# Substitutions in a nanobody against a response regulator receiver protein

The target is a response regulator receiver protein from the archaeal group Nitrososphaerota, and the sequence used may be a single domain of it. The binder was a 126-residue nanobody, numbered here sequentially along its chain rather than by an antibody scheme. All structures and outcomes below were computed, and none was measured in an experiment.

Target sequence: MTSVIVADDEHDVVDTLSFLLEQNGINVIGKAYDGEEASELFFLHKPDVILLDLNMPNYDGHYAIEKIKQKDPNAKIIAISAYLDKHFQANQVSAVFSKPYEIAEIVEEIKKIAN

Starting binder: DVQLVESGGGLVQAGGSLRLSCAASGFTFSSEAMYWGRQAPGKGREWVSGINADGDYAAYASSVKGRFTISRDNAKNTLYLQMNNLKPEDTALYYCVKAKGYFSRRDIDNDEYYYWGQGTQVTVSS

Here is the predicted structure of the unmutated complex.
């Protein structure tokens, strides 16, 4: 079963996305609410994929991507954002989704890149 | 059948050291990330430190970083916390923690999601 960590500063988003992922056979093994926690949980639990909102307070998703890729350049990261900064380098992640998105597309991408 | 039994607490003077142990049983210890949590008098439970299954990555709360060291011995199913340069604010009941399904520092108080030991008391006098 594919394992993921979900990271977003909004509790309702984390809980809803986690519920929908589990309904689709994906195992949520960590929930993080900022980029520092996200990067730490990634290395503590070694998920197949991390789903990472780019906009979080204090330590954002860009911080998490940098911390993760420094130690694990092959880490499988799906970035999620309502707005992408023109300086965002999408080649650092496995996939990017803009809000609004459909859960089926995220699930398909998770299964694709976890192979 | 998950059991977590902490030991090694006690009374120490500020600046002193203690080493806590947690004997684990009822699950495959070597496959699980493990955590230390604590609860100071009149406060909620808080995350202290975590270590991955292999023992090659550890993370710490900012209040203990540089003073505490988490470690594990997978052959003995034992988790450790070496506590150095102890301060009165470290006074707390210390718990060994295993997640049931997922882990989040914000949800550490929710007994529905975690196995906790009974704790071992650490008291630091000034």
């Amino acid at each position: 079963m594919t394992s993921v960590i979900v990271a977003d500063d909004e509790h309702d988003v984390v809980d809803t996305l986690s519920f929908l992922l589990e309904q689709n056979g994906i195992n949520v093994i960590g929930k993080a609410y900022d980029g520092e926690e996200a990067s730490e949980l990634f290395f503590l639990h070694k998920p197949d994929v991390i789903l990472l909102d780019l906009n979080m307070p204090n330590y954002d998703g860009h911080y998490a991507i940098e911390k993760i890729k420094q130690k694990d350049p092959n880490a499988k990261i799906i970035a999620i954002s309502a707005y992408l900064d023109k300086h965002f380098q999408a080649n650092q992640v496995s996939a990017v989704f803009s809000k609004p998105y459909e859960i089926a597309e995220i699930v398909e991408e998770i299964k694709k890149i976890a192979n | 059948d998950v059991q977590l039994v902490e030991s090694g607490g006690g009374l120490v003077q500020a600046g002193g050291s203690l080493r806590l142990s947690c004997a684990a049983s009822g699950f495959t210890f070597s496959s699980e990330a493990m955590y230390w949590g604590r609860q100071a008098p009149g406060k909620g439970r808080e995350w202290v430190s975590g270590i991955n299954a292999d023992g090659d990555y550890a993370a710490y709360a900012s209040s203990v970083k540089g003073r505490f060291t988490i470690s594990r011995d997978n052959a003995k199913n034992t988790l450790y916390l070496q506590m150095n340069n102890l301060k009165p604010e470290d006074t707390a009941l210390y718990y060994c923690v295993k997640a049931k399904g997922y882990f989040s520092r914000r949800d550490i108080d929710n007994d529905e999601y975690y196995y906790w030991g009974q704790g071992t008391q650490v008291t630091v006098s000034s």

The site ran from the target's I29, through a strand at K31 and a loop at Y33, to a helix carrying E37, E40, L41, F43, L44 and H45, with K46 just beyond. In the starting model, the binder's CDR3 lay along the I29–Y33 stretch and reached the helix, while Y35 in CDR1 and several CDR2 residues covered the rest of the helix and K46.

## Y102→D/R105→N

Y102→D/R105→N, in the binder's CDR3, was predicted to leave binding about as it was. Y102 had rested against the target's I29 and K31, whereas the aspartate kept I29 and hydrogen-bonded to N27. The asparagine gave up R105's salt bridge to the target's E40 and only grazed the surface. The pose shifted, with the binder's S104 replacing F103 as the backbone partner of I29, so the new contacts may have offset the lost ones. The starting design was kept.

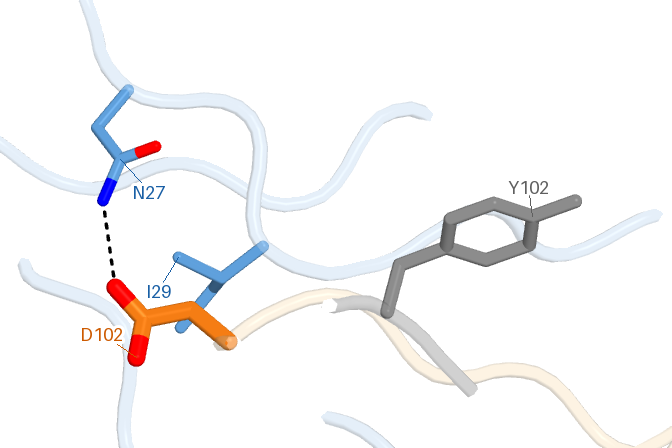
Y102→D near the target's N27 and I29, with the old binder laid onto the new pose, the old side chain gray, the new one orange and target residues blue. Throughout, dashed lines are the polar contacts of just the one model drawn; a bond that most other predictions lack is treated as absent in the text.

## Y35→D/A59→G

Grafting Y35→D/A59→G onto the starting design greatly loosened its predicted grip, and no reliable complex could be modelled. The binder's Y35 had stacked against the target's H45 and hydrogen-bonded to it, and A59 had touched E40. Losing the ring and adding an acid near an acidic helix was a plausible cause, but the substitutions were not separated. Both were dropped.

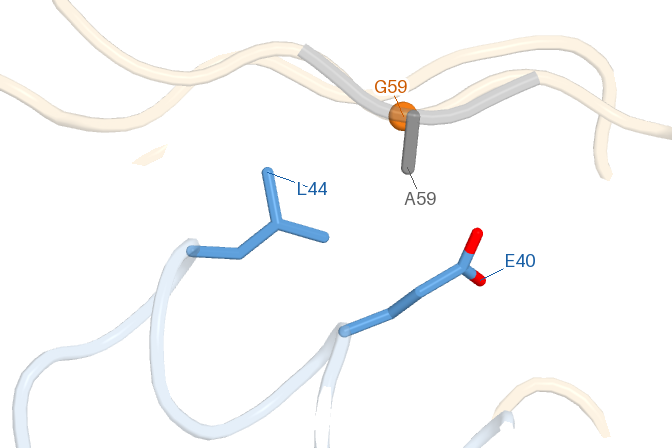
A59→G in the binder, with the target's E40 and L44.

## D54→G

What D54→G produced was essentially unaltered predicted binding. This CDR2 aspartate had formed a salt bridge with the target's K46, and glycine made no lasting contact. The bridge apparently contributed little, as is common for charge pairs exposed to water. With nothing gained, D54 stayed.

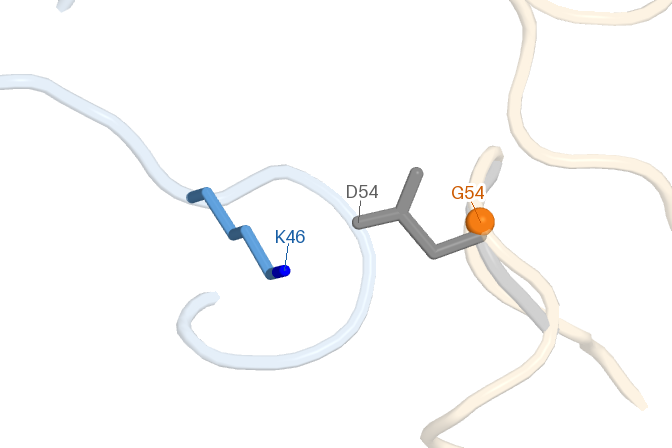
D54→G in the binder, with the target's K46.

## S104→R

With S104→R, predicted binding came out far weaker than for the starting design, and the model found no convincing placement. The binder's small serine had sat against the target's K31 and hydrogen-bonded to its backbone. Arginine was probably too large for that spot and would have brought a positive charge near the lysine. Serine was retained.

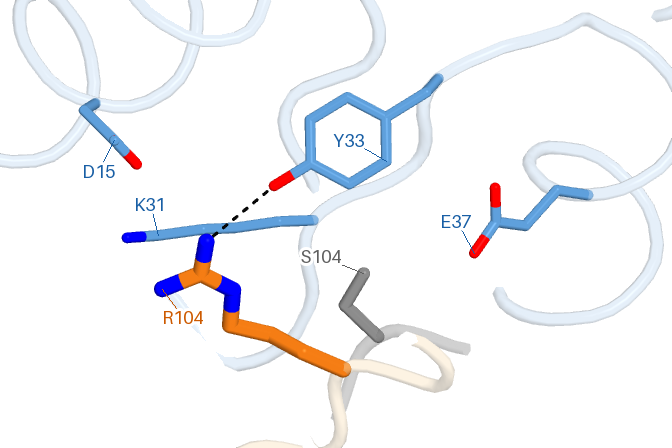
S104→R in the binder, with the target's D15, K31, Y33 and E37.

## G101→I/F103→W

A pair of bulkier CDR3 residues, G101→I/F103→W, left predicted binding about the same. The isoleucine only brushed the target's V28. Tryptophan preserved F103's backbone hydrogen bonds to the target's I29 and K31, but leaned on H45 instead of L41. Elsewhere in the binder, Y35 gained contact with the target's L44 while S104 lost its hold on K31. This looked like an even trade, and the pair was not adopted.

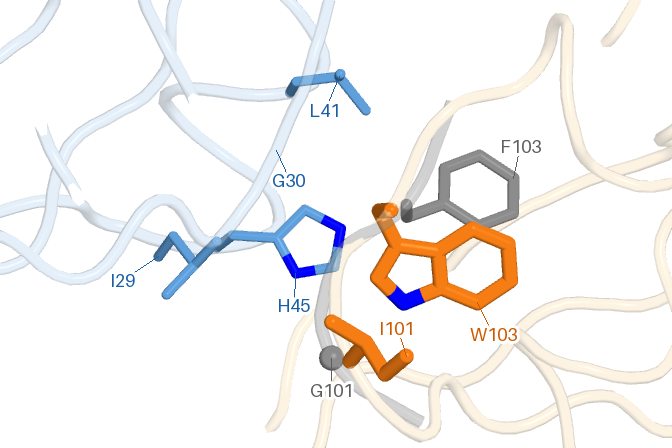
G101→I/F103→W in the binder, with the target's I29, G30, L41 and H45.

## Y102→R/F103→Y

Adding Y102→R/F103→Y to the starting design loosened its predicted grip. R102 reached the target's E22 for a salt bridge but also lay close to the positive K31. Y103 kept the backbone pairing and moved from the target's L41 to H45, and the binder's R106 gained a bridge to E37. The like charges may have outweighed the new bridges, though this pair alone could not assign the loss. It was set aside.

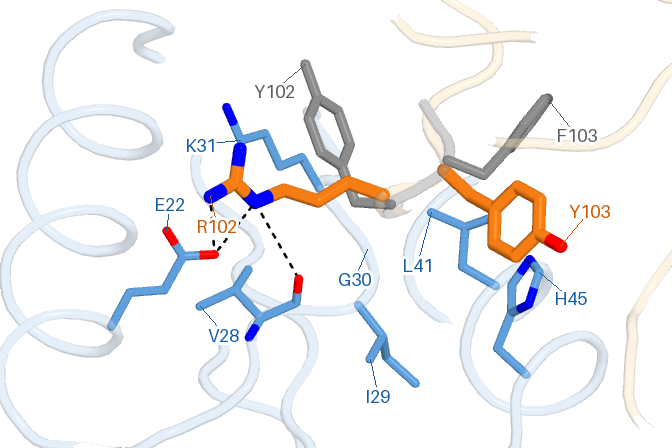
Y102→R/F103→Y in the binder, with target residues including E22, I29, K31, L41 and H45.

## Y102→R

On its own, Y102→R also produced weaker predicted binding. The arginine still lay against the target's I29 and K31, and the binder's R106 again bridged to E37. Y102→R was therefore enough to cause a loss without F103→Y, most likely through repulsion from K31, which both arginine designs shared. The starting design remained the best so far.

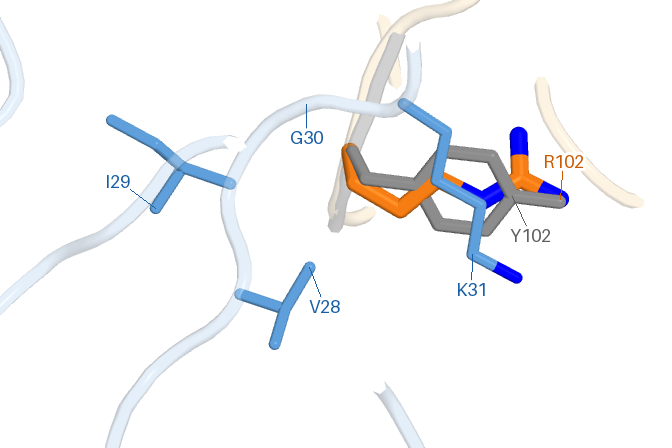
Y102→R in the binder, with the target's V28, I29, G30 and K31.

## R106→V/D107→I

With R106→V/D107→I, predicted binding came out weaker. Valine still touched the target's Y33, as R106 had, while isoleucine lost the faint contact that D107 had made there. These small differences did not explain the result well. Replacing charged, probably exposed CDR3 residues with hydrophobic ones may have unsettled the loop, and neither was kept.

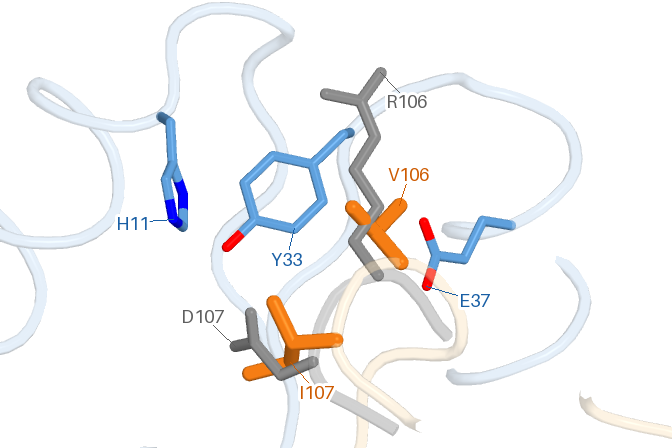
R106→V/D107→I in the binder, with the target's H11, Y33 and E37.

## Y35→R

Y35→R, in the binder's CDR1, sharply weakened predicted binding and left no trustworthy pose. Arginine can donate hydrogen bonds, but it lacks the aromatic ring that tyrosine had laid against the target's H45. Together with the earlier aspartate design, this suggested that a charge of either sign was a poor substitute for that ring. Y35 stayed.

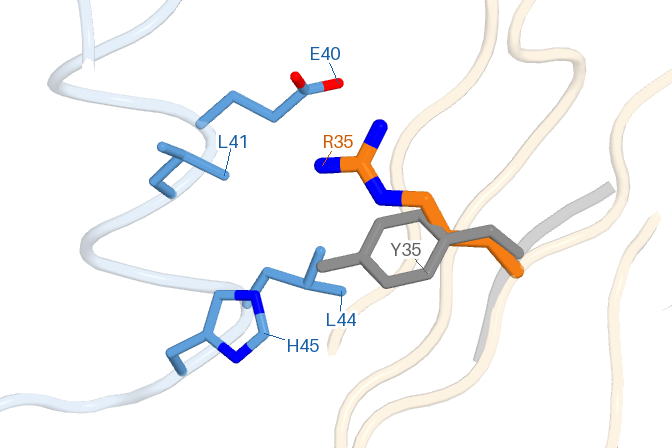
Y35→R in the binder, with the target's E40, L41, L44 and H45.

## A99→V/Y102→Q

Grafting A99→V/Y102→Q onto the starting design improved its predicted grip. Glutamine kept contact with the target's I29 and hydrogen-bonded to E22, K31 and the backbone of V28. As a neutral donor and acceptor, it could serve both an acid and a lysine without arginine's repulsion. V99 lightly touched the target's H45, where alanine had made no steady contact.

Other binder residues adjusted: Y35 met the target's L44, F103 met H45 and R106 bridged to E37, while S104 let go of K31 and R105 lost a backbone hydrogen bond to E37. Neither substitution was tested alone, so they shared the credit. This became the best design so far.

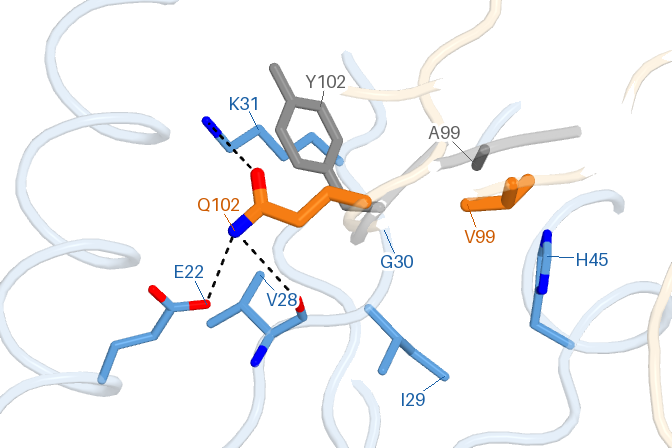
A99→V/Y102→Q in the binder, with target residues including E22, V28, K31 and H45.

## N52→L/Y57→W

What N52→L/Y57→W produced in CDR2 was far weaker predicted binding, with no dependable model of the complex. In the best design so far, N52 had touched the target's L44 and hydrogen-bonded to the backbone of F43, while Y57 had covered E40, F43 and L44. Leucine could not make that side-chain hydrogen bond, and tryptophan may have crowded the helix. Either could have been responsible, and both were discarded.

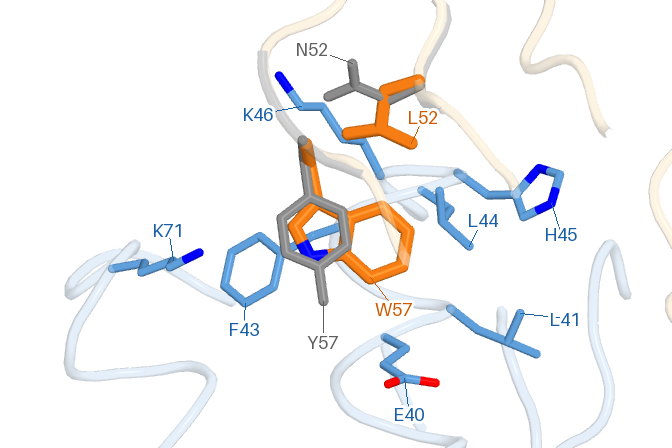
N52→L/Y57→W laid onto the earlier design's pose, with target residues including E40, F43, L44 and K46.

## Y35→W/V99→S

With Y35→W/V99→S, predicted binding came out far weaker than for the best design so far, and the binder's position was uncertain. Tryptophan kept an aromatic ring at binder position 35, but changed its shape and removed the hydroxyl available to the target's H45. Serine also replaced the valine that had brushed H45. A specific need for tyrosine would fit all the position 35 results, although V99→S could have contributed here. The pair was dropped.

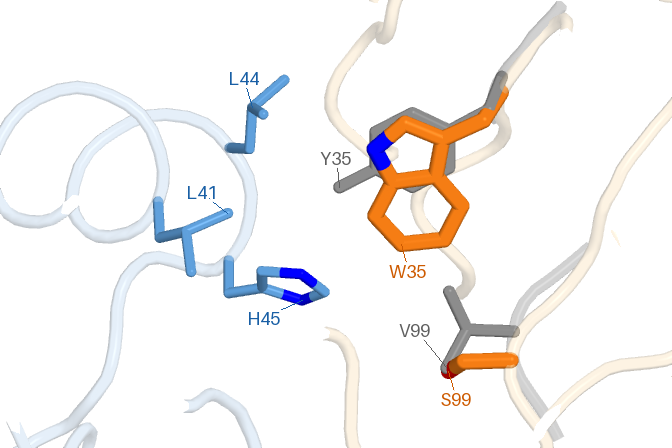
Y35→W/V99→S in the binder, with the target's L41, L44 and H45.

## A33→T

A33→T, in the binder's CDR1, strengthened predicted binding. Alanine had only skimmed the target's L44 and H45. Threonine settled against both and hydrogen-bonded to the backbone of L44, although the binder's F103 lost contact with H45. A slightly larger side chain seemed to fill spare room at the end of the helix. T33 was carried forward with V99 and Q102 as the best design so far.

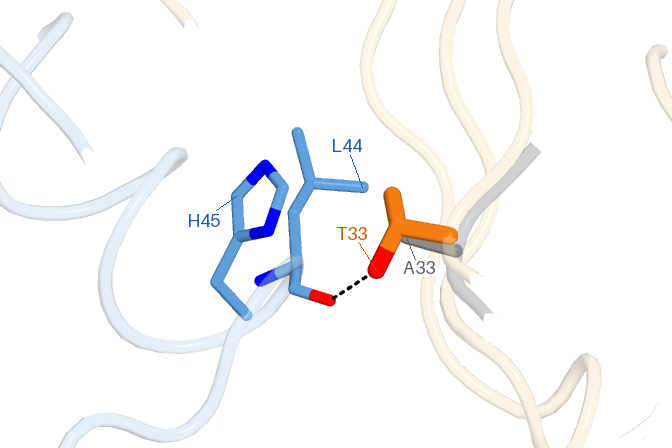
A33→T in the binder, with the target's L44 and H45.

## F103→R

Placing F103→R in the best design so far greatly loosened its predicted grip. The backbone hydrogen bonds to the target's I29 and K31 survived, and arginine even touched and hydrogen-bonded to H45. However, the phenyl ring's contact with the target's L41 disappeared, as did that of the binder's Y35 with L44. The earlier tryptophan design had left L41 without a net penalty, so the likelier cost was a charge in a partly buried spot suited to an aromatic ring. F103 stayed.

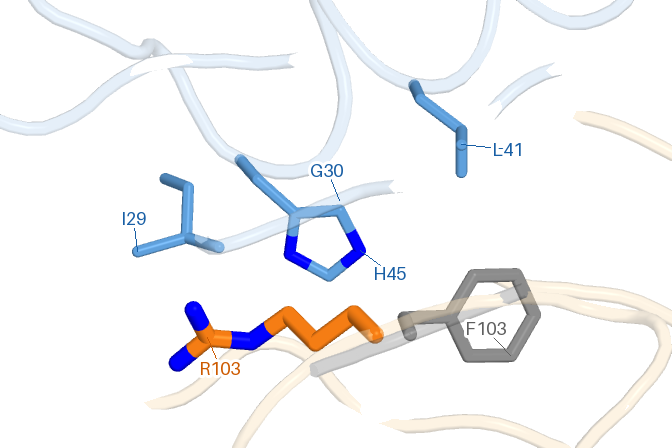
F103→R in the binder, with the target's I29, G30, L41 and H45.

## A59→R/R105→Y

What A59→R/R105→Y produced was much tighter predicted binding. R105 in CDR3 had formed salt bridges with the target's E37 and E40. Tyrosine instead spread across E37, E40 and L41 and hydrogen-bonded to E40, while R59 supplied a salt bridge to E40 from CDR2. The binder thus seemed to gain a broad ring contact while still answering the helix's negative charge, though the separate contributions were unknown.

The binder's T33 and F103 also gained contacts with the target's H45, and D56 bridged to K46, while Q102 lost its hydrogen bond to E22. Both substitutions joined the best design so far.

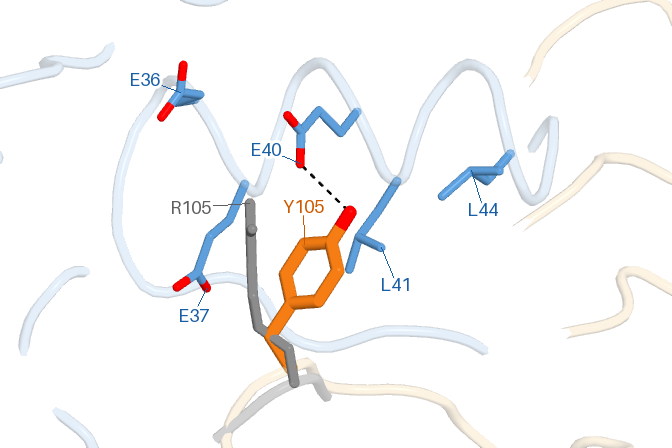
R105→Y in the binder, with target residues including E37, E40 and L41.

## T33→P

With T33→P, predicted binding came out about equal to that of the best design so far. Proline stayed against the target's H45 but lost threonine's contact with L44 and its hydrogen bonds to both residues. The bridge from the binder's D56 to the target's K46 also went. This suggested that compact bulk mattered more than hydrogen bonding at binder position 33, and again that K46 offered little. Threonine was kept.

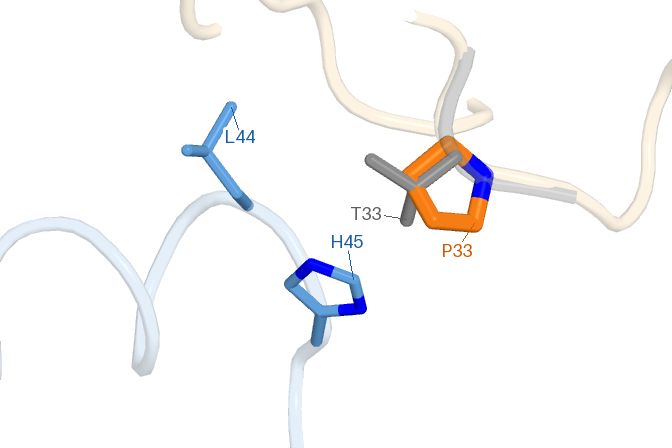
T33→P in the binder, with the target's L44 and H45.

## T33→I/R106→I

Isoleucines in CDR1 and CDR3, T33→I/R106→I, greatly weakened predicted binding, and no credible pose emerged. The binder's T33 had fitted against the target's L44 and H45, where isoleucine may have been too large. R106 had rested on the target's Y33 and bridged to E37, a bridge isoleucine could not make. The result echoed the earlier design with valine at position 106, but neither isolated that position. The pair was not carried forward.

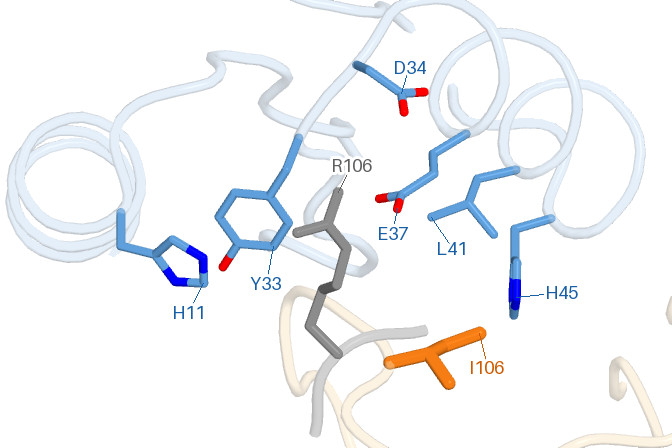
R106→I laid onto the earlier design's pose, with target residues including Y33, D34 and E37.

## The final design

The best design overall carried A33→T/A59→R/A99→V/Y102→Q/R105→Y. It was predicted to bind far better than the starting design, and its interface was modelled with confidence.

Final binder: DVQLVESGGGLVQAGGSLRLSCAASGFTFSSETMYWGRQAPGKGREWVSGINADGDYARYASSVKGRFTISRDNAKNTLYLQMNNLKPEDTALYYCVKVKGQFSYRDIDNDEYYYWGQGTQVTVSS

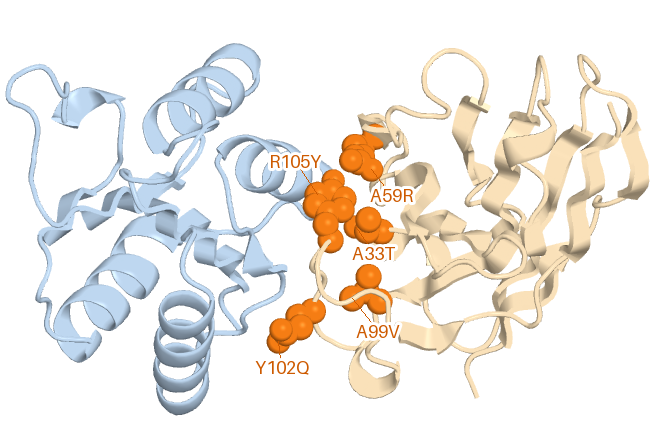
The whole final complex, with the target pale blue, the binder pale orange and the side chains that differ from the start as orange spheres.

## What this target wants from a binder

Along the target's helix, the predictions favored aromatic side chains: the binder's Y35 at L44 and H45, Y57 across E40, F43 and L44, F103 at L41 and H45, and Y105 over E37, E40 and L41. They also favored a compact threonine or proline at binder position 33, N52 beside the backbone of the target's F43, and arginines at binder positions 59 and 106 facing E40 and E37. The support for N52, Y57, R59, Y105 and R106 came only from paired substitutions.

At the target's I29 and K31, the favored arrangement combined backbone pairing from F103, a small S104 and a neutral, polar Q102, which arrived together with V99. Salt bridges to the target's K46 appeared dispensable.

The predictions argued against arginine at binder positions 35, 102, 103 and 104 and, less cleanly, against any replacement of Y35, bulkier residues at 52 and 57, or branched hydrophobic residues at 106. Positive charge was favored where it faced the helix's glutamates, and disfavored beside K31 or in place of the rings around H45.